# Substitutions at the interface of a nanobody and a flavodoxin domain-containing protein

The target, a flavodoxin domain-containing protein from *Ornithinibacillus caprae*: MFIENGGDLNTIIIYATKHGTVEKAVSLLKRNLKGNIIIANVNKHVPSLEIFDTVIIGGSIYYGKVQKELTQYMKKNSRLLLTKRLGLFLCAGHPNPQQRKIEMENAFPKEILEHALLTSSPT

The starting binder, a nanobody numbered sequentially along its chain: QVQLQESGGGLVQAGGSLRLSCAASGSLSNIFAVGWYRQAPGKLRELVAAITSNGRPKYADSVKGRFTISRDNAKNTVYLQMNSLKAEDTAVYYCNALLYGGEEATEYWGQGTQVTVSS

The two are predicted to dock like this:
């Protein structure tokens, strides 16, 4: 679980979803965070990141991959994301914990994953 | 629905001052942030200043100490006081409101107001 220090931080959760499962996970994550938190679906509208201190990015795995729109967003915005406090999550489908680690490594660009402060598979 | 209308732009000499206003028509309940962006020709739009729901202002480094953002809740209006203006402040200034929206954010933009700083 990603937990923020400091009550005045502005946080955006950017997610990708196919079947609605990720929305529940995002809602749970939001309830466990402090500060000002907004949620954006990568397939709709993601506001400019400049006002946010923290960015949390994630989605579900299907056939070993996250949605391409999430991957494209991270690549397109990589430079800005690397200036932020960054959290990552997957709603993992595979029962094997080692396979879920591999899914994280495959889902996120290397530089994004190495920059992230926390990675998680919320339930 | 929210509509945002900017005013107060114009031509000003370097070192001068302008005050921009952004009047909102409609409800600004559930505000995450309101603020100002600017875009100069051939450049990307950039944040200038914003006030988040906790009332704390944020500023771009290039304007800190020169610009002040404020909000008048009774008038449903956001202001940008711009002092010590420089040529690099020349741009179209856009008002922006970002609202909480359940599972997704809702963002509104004004049409923009031109600020031109002459030397």
């Amino acid at each position: 679980m990603f937990i923020e220090n400091g009550g005045d931080l502005n946080t955006i959760i950017i997610y990708a979803t196919k079947h609605g499962t990720v929305e529940k996970a995002v809602s749970l994550l939001k309830r466990n965070l402090k500060g000002n938190i907004i949620i954006a679906n990568v397939n709709k509208h993601v506001p400019s990141l400049e006002i946010f201190d923290t960015v949390i990015i994630g989605g579900s795995i299907y056939y070993g991959k996250v949605q391409k729109e999430l991957t494209q967003y991270m690549k397109k915005n990589s430079r800005l994301l690397l200036t932020k406090r960054l959290g990552l999550f997957l709603c993992a489908g595979h029962p094997n914990p080692q396979q879920r680690k591999i899914e994280m490594e495959n889902a996120f660009p290397k530089e994004i994953l190495e920059h992230a402060l926390l990675t998680s598979s919320p339930t | 629905q929210v509509q945002l209308q900017e005013s107060g732009g114009g031509l000003v000499q370097a070192g001068g001052s302008l005050r921009l206003s952004c009047a909102a028509s409609g409800s600004l309940s559930n505000i995450f942030a309101v603020g100002w962006y600017r875009q100069a020709p051939g450049k990307l739009r950039e944040l200038v200043a914003a006030i988040t729901s906790n009332g704390r202002p944020k500023y771009a480094d290039s304007v800190k100490g020169r610009f002040t953002i404020s909000r008048d809740n009774a008038k449903n209006t956001v202001y940008l006081q711009m002092n010590s203006l420089k040529a690099e402040d020349t741009a179209v200034y856009y008002c922006n409101a970002l609202l909480y929206g359940g599972e997704e954010a809702t963002e509104y933009w004004g049409q923009g107001t031109q600020v031109t700083v002459s030397s």

The site centers on the target's Asn36–Asn41 strand and the following loop, where Ile38, Pro47, Ile51 and Phe52 offer a hydrophobic surface. Charged target residues at the site include Asp8, Glu23, Lys44 and Asp53. All structures and binding effects are computed predictions, presumably reasonable but not measured. Each variant is built on and compared with the running best, initially the starting binder.

## The hydrophobic patch and its surroundings

Variant 1 combines Lys58→Gly in CDR2 with Leu98→Gly in CDR3. The lysine touches target Ile51 and forms a salt bridge with Asp53, while the leucine rests against target Ile38 and Pro47. This variant is predicted to lose much of its affinity. No reliable bound arrangement emerges, so new contacts cannot be assigned. Removing both side chains probably sacrifices packing and charge pairing together.

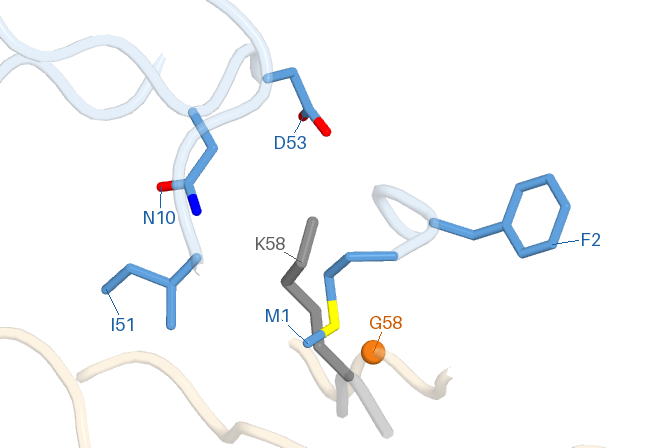
Lys58→Gly near target Ile51 and Asp53, with the old side chain gray, the new residue orange and target residues blue. These views use one predicted model apiece and draw its polar contacts as dashes; the text follows the consensus of the predictions, so the two can differ.

Variant 2 pairs Phe32→His in CDR1 with Leu98→Phe. The original phenylalanine spans target Asn10, Asn36, Ile37, Ile38, Ile51 and Phe52, sharing Ile38 with the leucine. The pair strongly disfavors modelled binding. His32 retains only target Asn36, now hydrogen-bonded, and Ile38, while Phe98 adds target Ile51 and Phe52. The binder shifts, and its Ala105 loses a backbone hydrogen bond to target Ile39. Added polarity at 32, added bulk at 98, or both may be responsible.

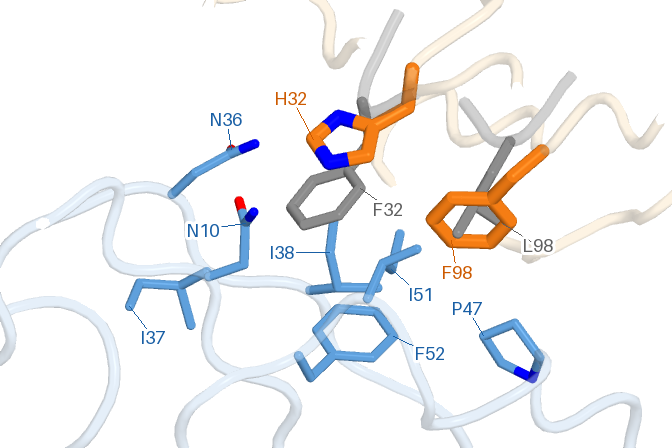
Phe32→His and Leu98→Phe beside target Asn36, Ile38, Pro47 and Ile51.

Variant 3 carries Leu99→Gly and Gly102→Pro, at positions that only graze target Ile38 and Ile39, respectively. Predicted association seems to hold. Gly99 remains marginal and Pro102 makes no lasting contact, suggesting that neither position contributes much.

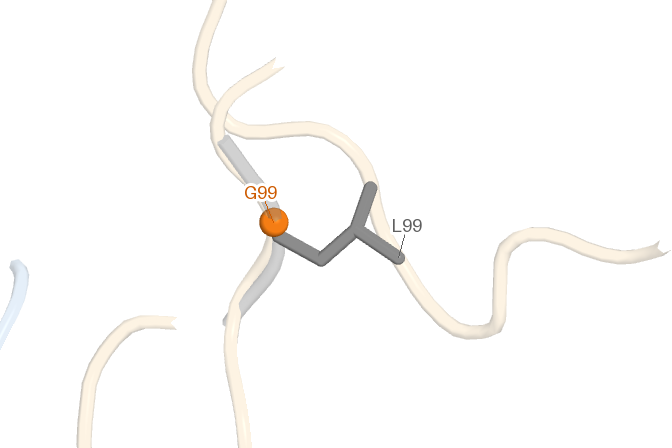
Leu99→Gly, with no target residue near enough to draw.

Variant 4 combines Phe32→Ile, at the hydrophobic patch, with Glu103→Tyr. The glutamate touches target Glu23 and hydrogen-bonds through its backbone to target Tyr15. The variant is expected to lose affinity. The binder moves, and although Tyr103 meets target Tyr15, Glu23 and Ile39, Ile32 reaches only target Ile38. A branched aliphatic side chain may be unable to cover the ring's footprint.

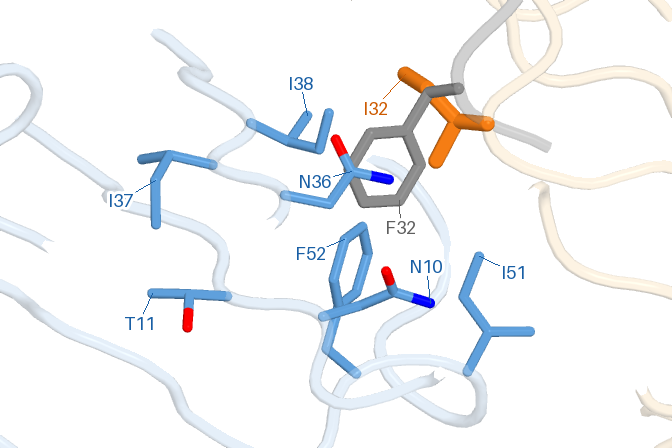
Phe32→Ile among target Asn10, Asn36, Ile38 and Phe52.

Variant 5 introduces Ser53→Asn and Leu98→Asn. The serine hydrogen-bonds to target Asn36, and the leucine covers target Ile38 and Pro47. Together they disfavor predicted binding. Asn53 preserves the hydrogen bond, but Asn98 only brushes the patch, and binder Tyr37, Thr52 and Lys58 lose packing contacts. A polar amide is probably a poor partner for this nonpolar surface.

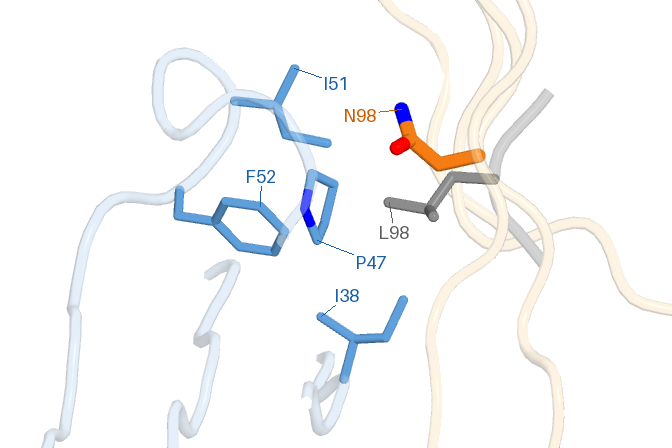
Leu98→Asn facing target Ile38, Pro47, Ile51 and Phe52.

## The Lys44 edge and neighboring contacts

Variant 6 carries Tyr100→Pro and Glu104→Lys. The tyrosine skims target Asn36 through Ile38, and the glutamate forms a salt bridge with target Lys44. Computed association appears unchanged. Pro100 settles against target Ile38, and Lys104 still touches target Lys44 without pairing charges. The bridge may be dispensable, or new packing may offset its loss.

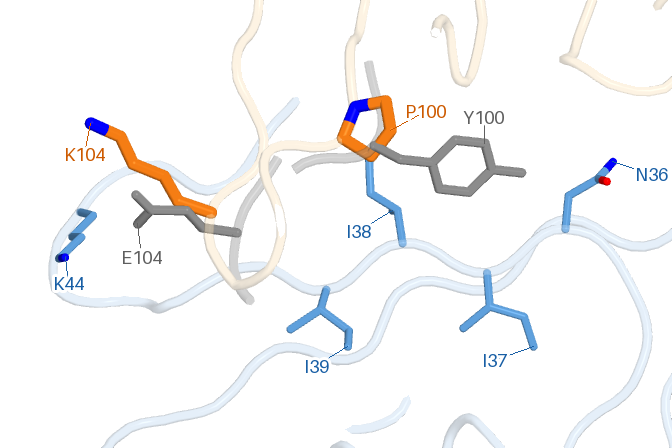
Tyr100→Pro and Glu104→Lys near target Ile38 and Lys44.

Variant 7 combines Thr52→Phe with Glu104→Asp. The threonine touches target Asn10, and the glutamate pairs with target Lys44. This variant is predicted to gain affinity and becomes the running best. Binder Phe52 reaches target Ile51 as well as Asn10, while Asp104 keeps the salt bridge and hydrogen-bonds to target Tyr15. Either addition could outweigh the lost hydrogen bond between binder Ser53 and target Asn36.

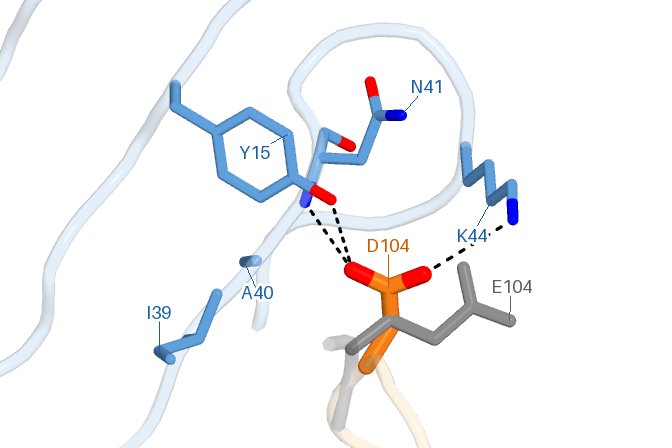
Glu104→Asp beside target Tyr15, Asn41 and Lys44.

Variant 8 introduces Tyr100→Leu and Asp104→Glu. The tyrosine now lies against target Ile38, and the aspartate links target Tyr15 and Lys44. The pair has a neutral influence on modelled binding. Leu100 makes only glancing contact, and Glu104 keeps the salt bridge without the Tyr15 hydrogen bond, which therefore seems inessential.

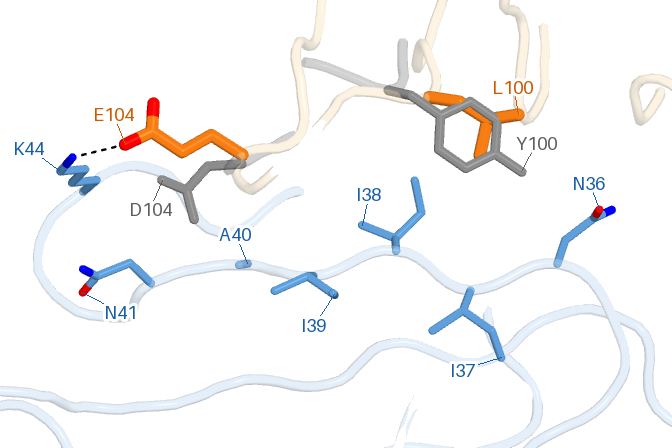
Tyr100→Leu and Asp104→Glu along target Ile37, Ile38 and Lys44.

Variant 9 carries Glu103→Asp and Asp104→Trp. Here the glutamate merely grazes target Ile39, while the aspartate engages target Tyr15 and Lys44. Predicted association seems to hold. Asp103 stays peripheral, and Trp104 lies against target Asn41 and Lys44, perhaps replacing polar interactions with comparable surface contact.

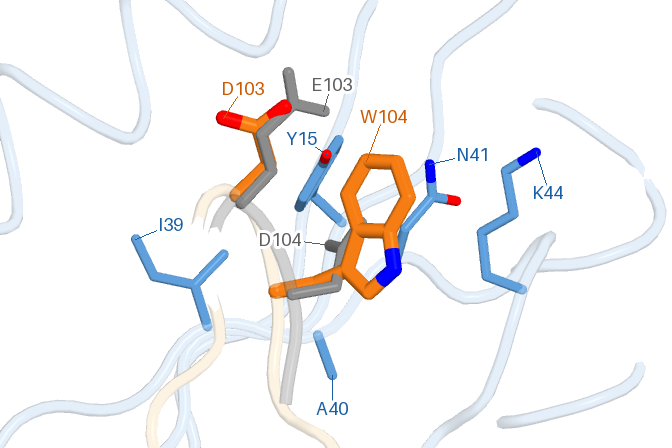
Glu103→Asp and Asp104→Trp near target Ile39, Asn41 and Lys44.

Variant 10 pairs Phe32→His with Asp104→Ala, replacing the ring that spans the patch and the partner of target Tyr15 and Lys44. Affinity is expected to fall. His32 contacts only target Ile38, Ala104 scarcely reaches the target, and binder Leu98 and Ala105 lose their hold on Ile38. Since position 104 tolerates varied residues, histidine is the likelier cause, though it is not tested alone.

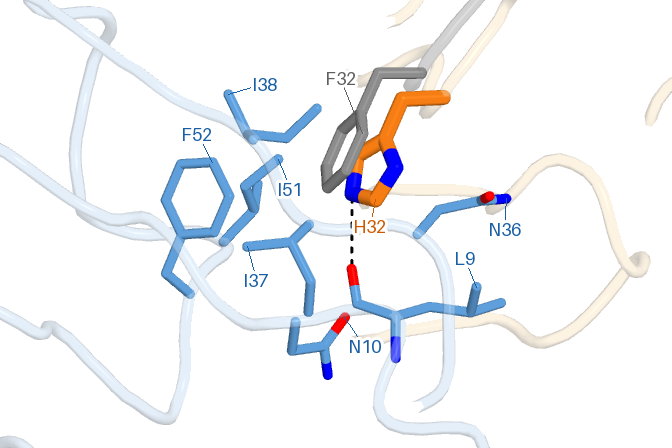
Phe32→His among target Asn36, Ile38, Ile51 and Phe52.

Variant 11 combines Tyr100→Ser with Asp104→Glu. The tyrosine contacts target Ile38, and the aspartate bonds to target Tyr15 and Lys44. The pair favors predicted binding and is carried forward. Ser100 touches target Ile38, Glu104 pairs with target Lys44, and binder Glu103 regains its backbone hydrogen bond to target Tyr15. Only position 100 distinguishes this design from variant 8, so serine accounts for the advantage over leucine, possibly by letting CDR3 settle along the strand.

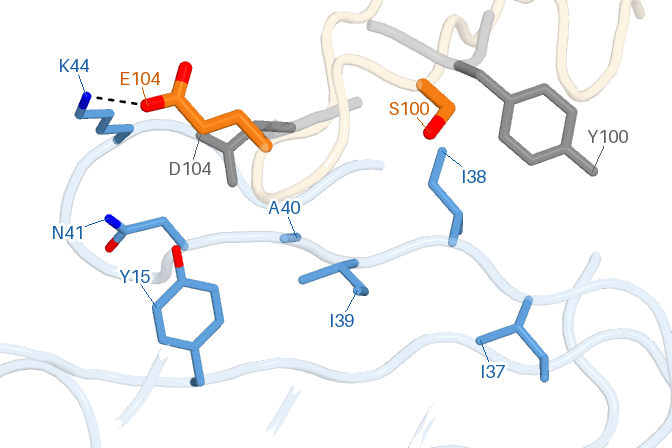
Tyr100→Ser and Asp104→Glu beside target Tyr15, Ile38 and Lys44.

## The Pro47–Asp53 loop and the Glu23 helix

Variant 12 introduces Phe52→Trp and Lys58→Val in the binder. Both old residues touch target Ile51; the phenylalanine also meets Asn10, and the lysine pairs with Asp53. Modelled association seems to deteriorate sharply. Trp52 adds contact with target Phe52, but Val58 hardly reaches target Ile51 and cannot form a salt bridge. Binder Arg56 pairs with target Asp53 instead and loses its packing against target Asp8. Loss of the lysine may be costly, although the larger ring could also contribute.

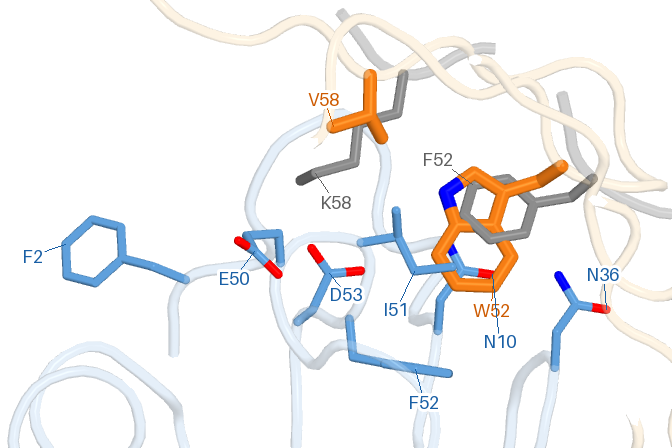
Binder Phe52→Trp and Lys58→Val near target Asn10, Ile51 and Asp53.

Variant 13 carries Phe32→Gln and Leu98→Met. Both old residues contact target Ile38 and Phe52, with the ring also covering Asn36 and Ile37, and the leucine Pro47. A large loss of affinity is predicted. Met98 keeps the leucine's contacts and adds target Ile51, whereas Gln32 retains only target Ile38. This again points toward the missing aromatic ring.

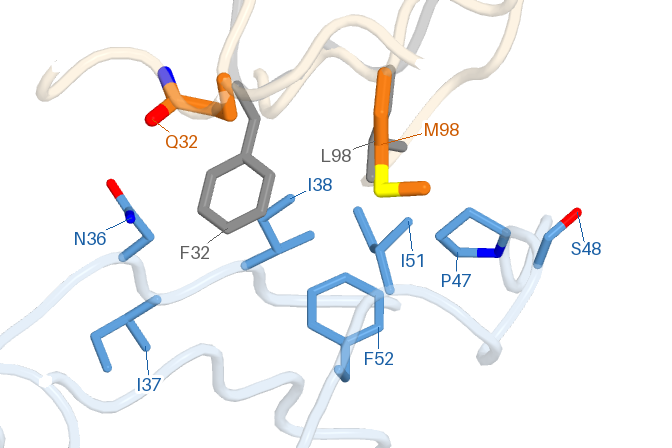
Phe32→Gln and Leu98→Met facing target Ile38, Pro47 and Phe52.

Variant 14 combines binder Phe52→Thr with Glu103→Leu. The ring touches target Asn10 and Ile51, while the glutamate bonds through its backbone to target Tyr15 and sits beside the like-charged Glu23. The pair disfavors computed binding. Thr52 keeps only target Asn10, and Leu103 touches target Glu23 without the Tyr15 bond. Any relief of charge repulsion apparently fails to offset these losses.

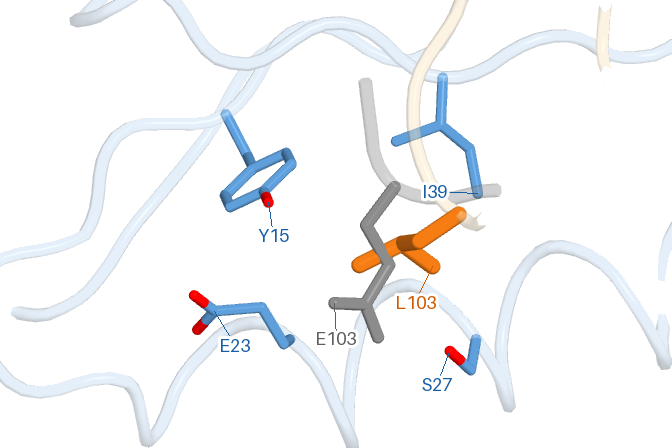
Glu103→Leu near target Tyr15, Glu23 and Ile39.

Variant 15 pairs Glu103→Leu, beside target Tyr15 and Glu23, with Ala105→Tyr. The alanine touches target Ile38 and Pro47 and shares a backbone hydrogen bond with Ile39. Predicted association seems to hold. Leu103 keeps the Tyr15 bond and contacts target Glu23, Val26 and Ile39. Tyr105 adds target Ala40 and His45, hydrogen-bonding to the latter's backbone, but the Ile39 bond disappears. Gains and losses plausibly cancel. The tolerance of Leu103 here suggests that Thr52 is the liability in variant 14.

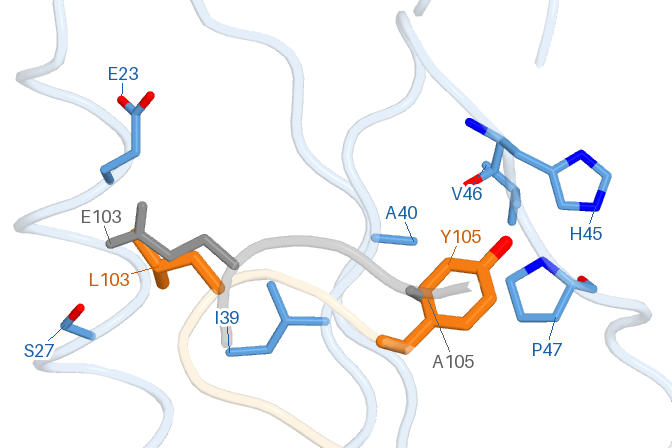
Glu103→Leu and Ala105→Tyr beside target Glu23, Ile39, His45 and Pro47.

## The interface as a whole

The best design overall is variant 11: QVQLQESGGGLVQAGGSLRLSCAASGSLSNIFAVGWYRQAPGKLRELVAAIFSNGRPKYADSVKGRFTISRDNAKNTVYLQMNSLKAEDTAVYYCNALLSGGEEATEYWGQGTQVTVSS

It carries Thr52→Phe and Tyr100→Ser, with position 104 restored to glutamate. It is predicted to bind far better than the starting binder, though confidence in its modelled interface is moderate.

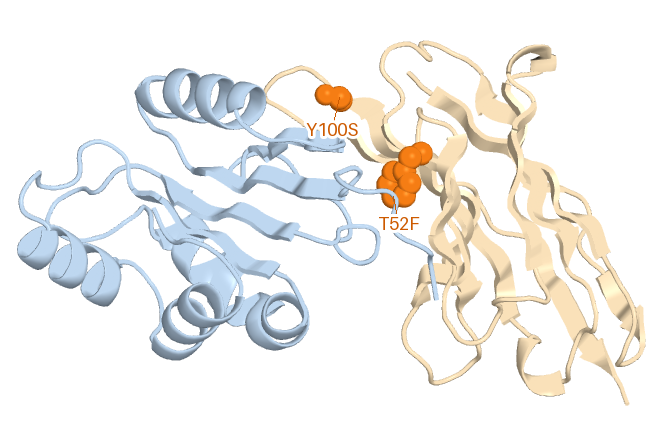
The final complex, with the target pale blue, the binder pale orange, and the Thr52→Phe and Tyr100→Ser side chains as orange spheres.

The predictions favor hydrophobic coverage of target Ile38, Pro47, Ile51 and Phe52 by phenylalanines at binder positions 32 and 52 and leucine at 98. Around this core, they favor a small serine at 100 and retention of Lys58 opposite target Asp53. Binder Arg56 and Glu104 pair with target Asp8 and Lys44, although Arg56 is never varied and position 104 accepts quite different residues. Binder positions 99, 102, 103 and 105 also allow some change. The substitutions to avoid are those replacing binder Phe32, Lys58 or Leu98. Each is altered only alongside another position, but every such variant is predicted to bind less well, even when it adds contacts elsewhere.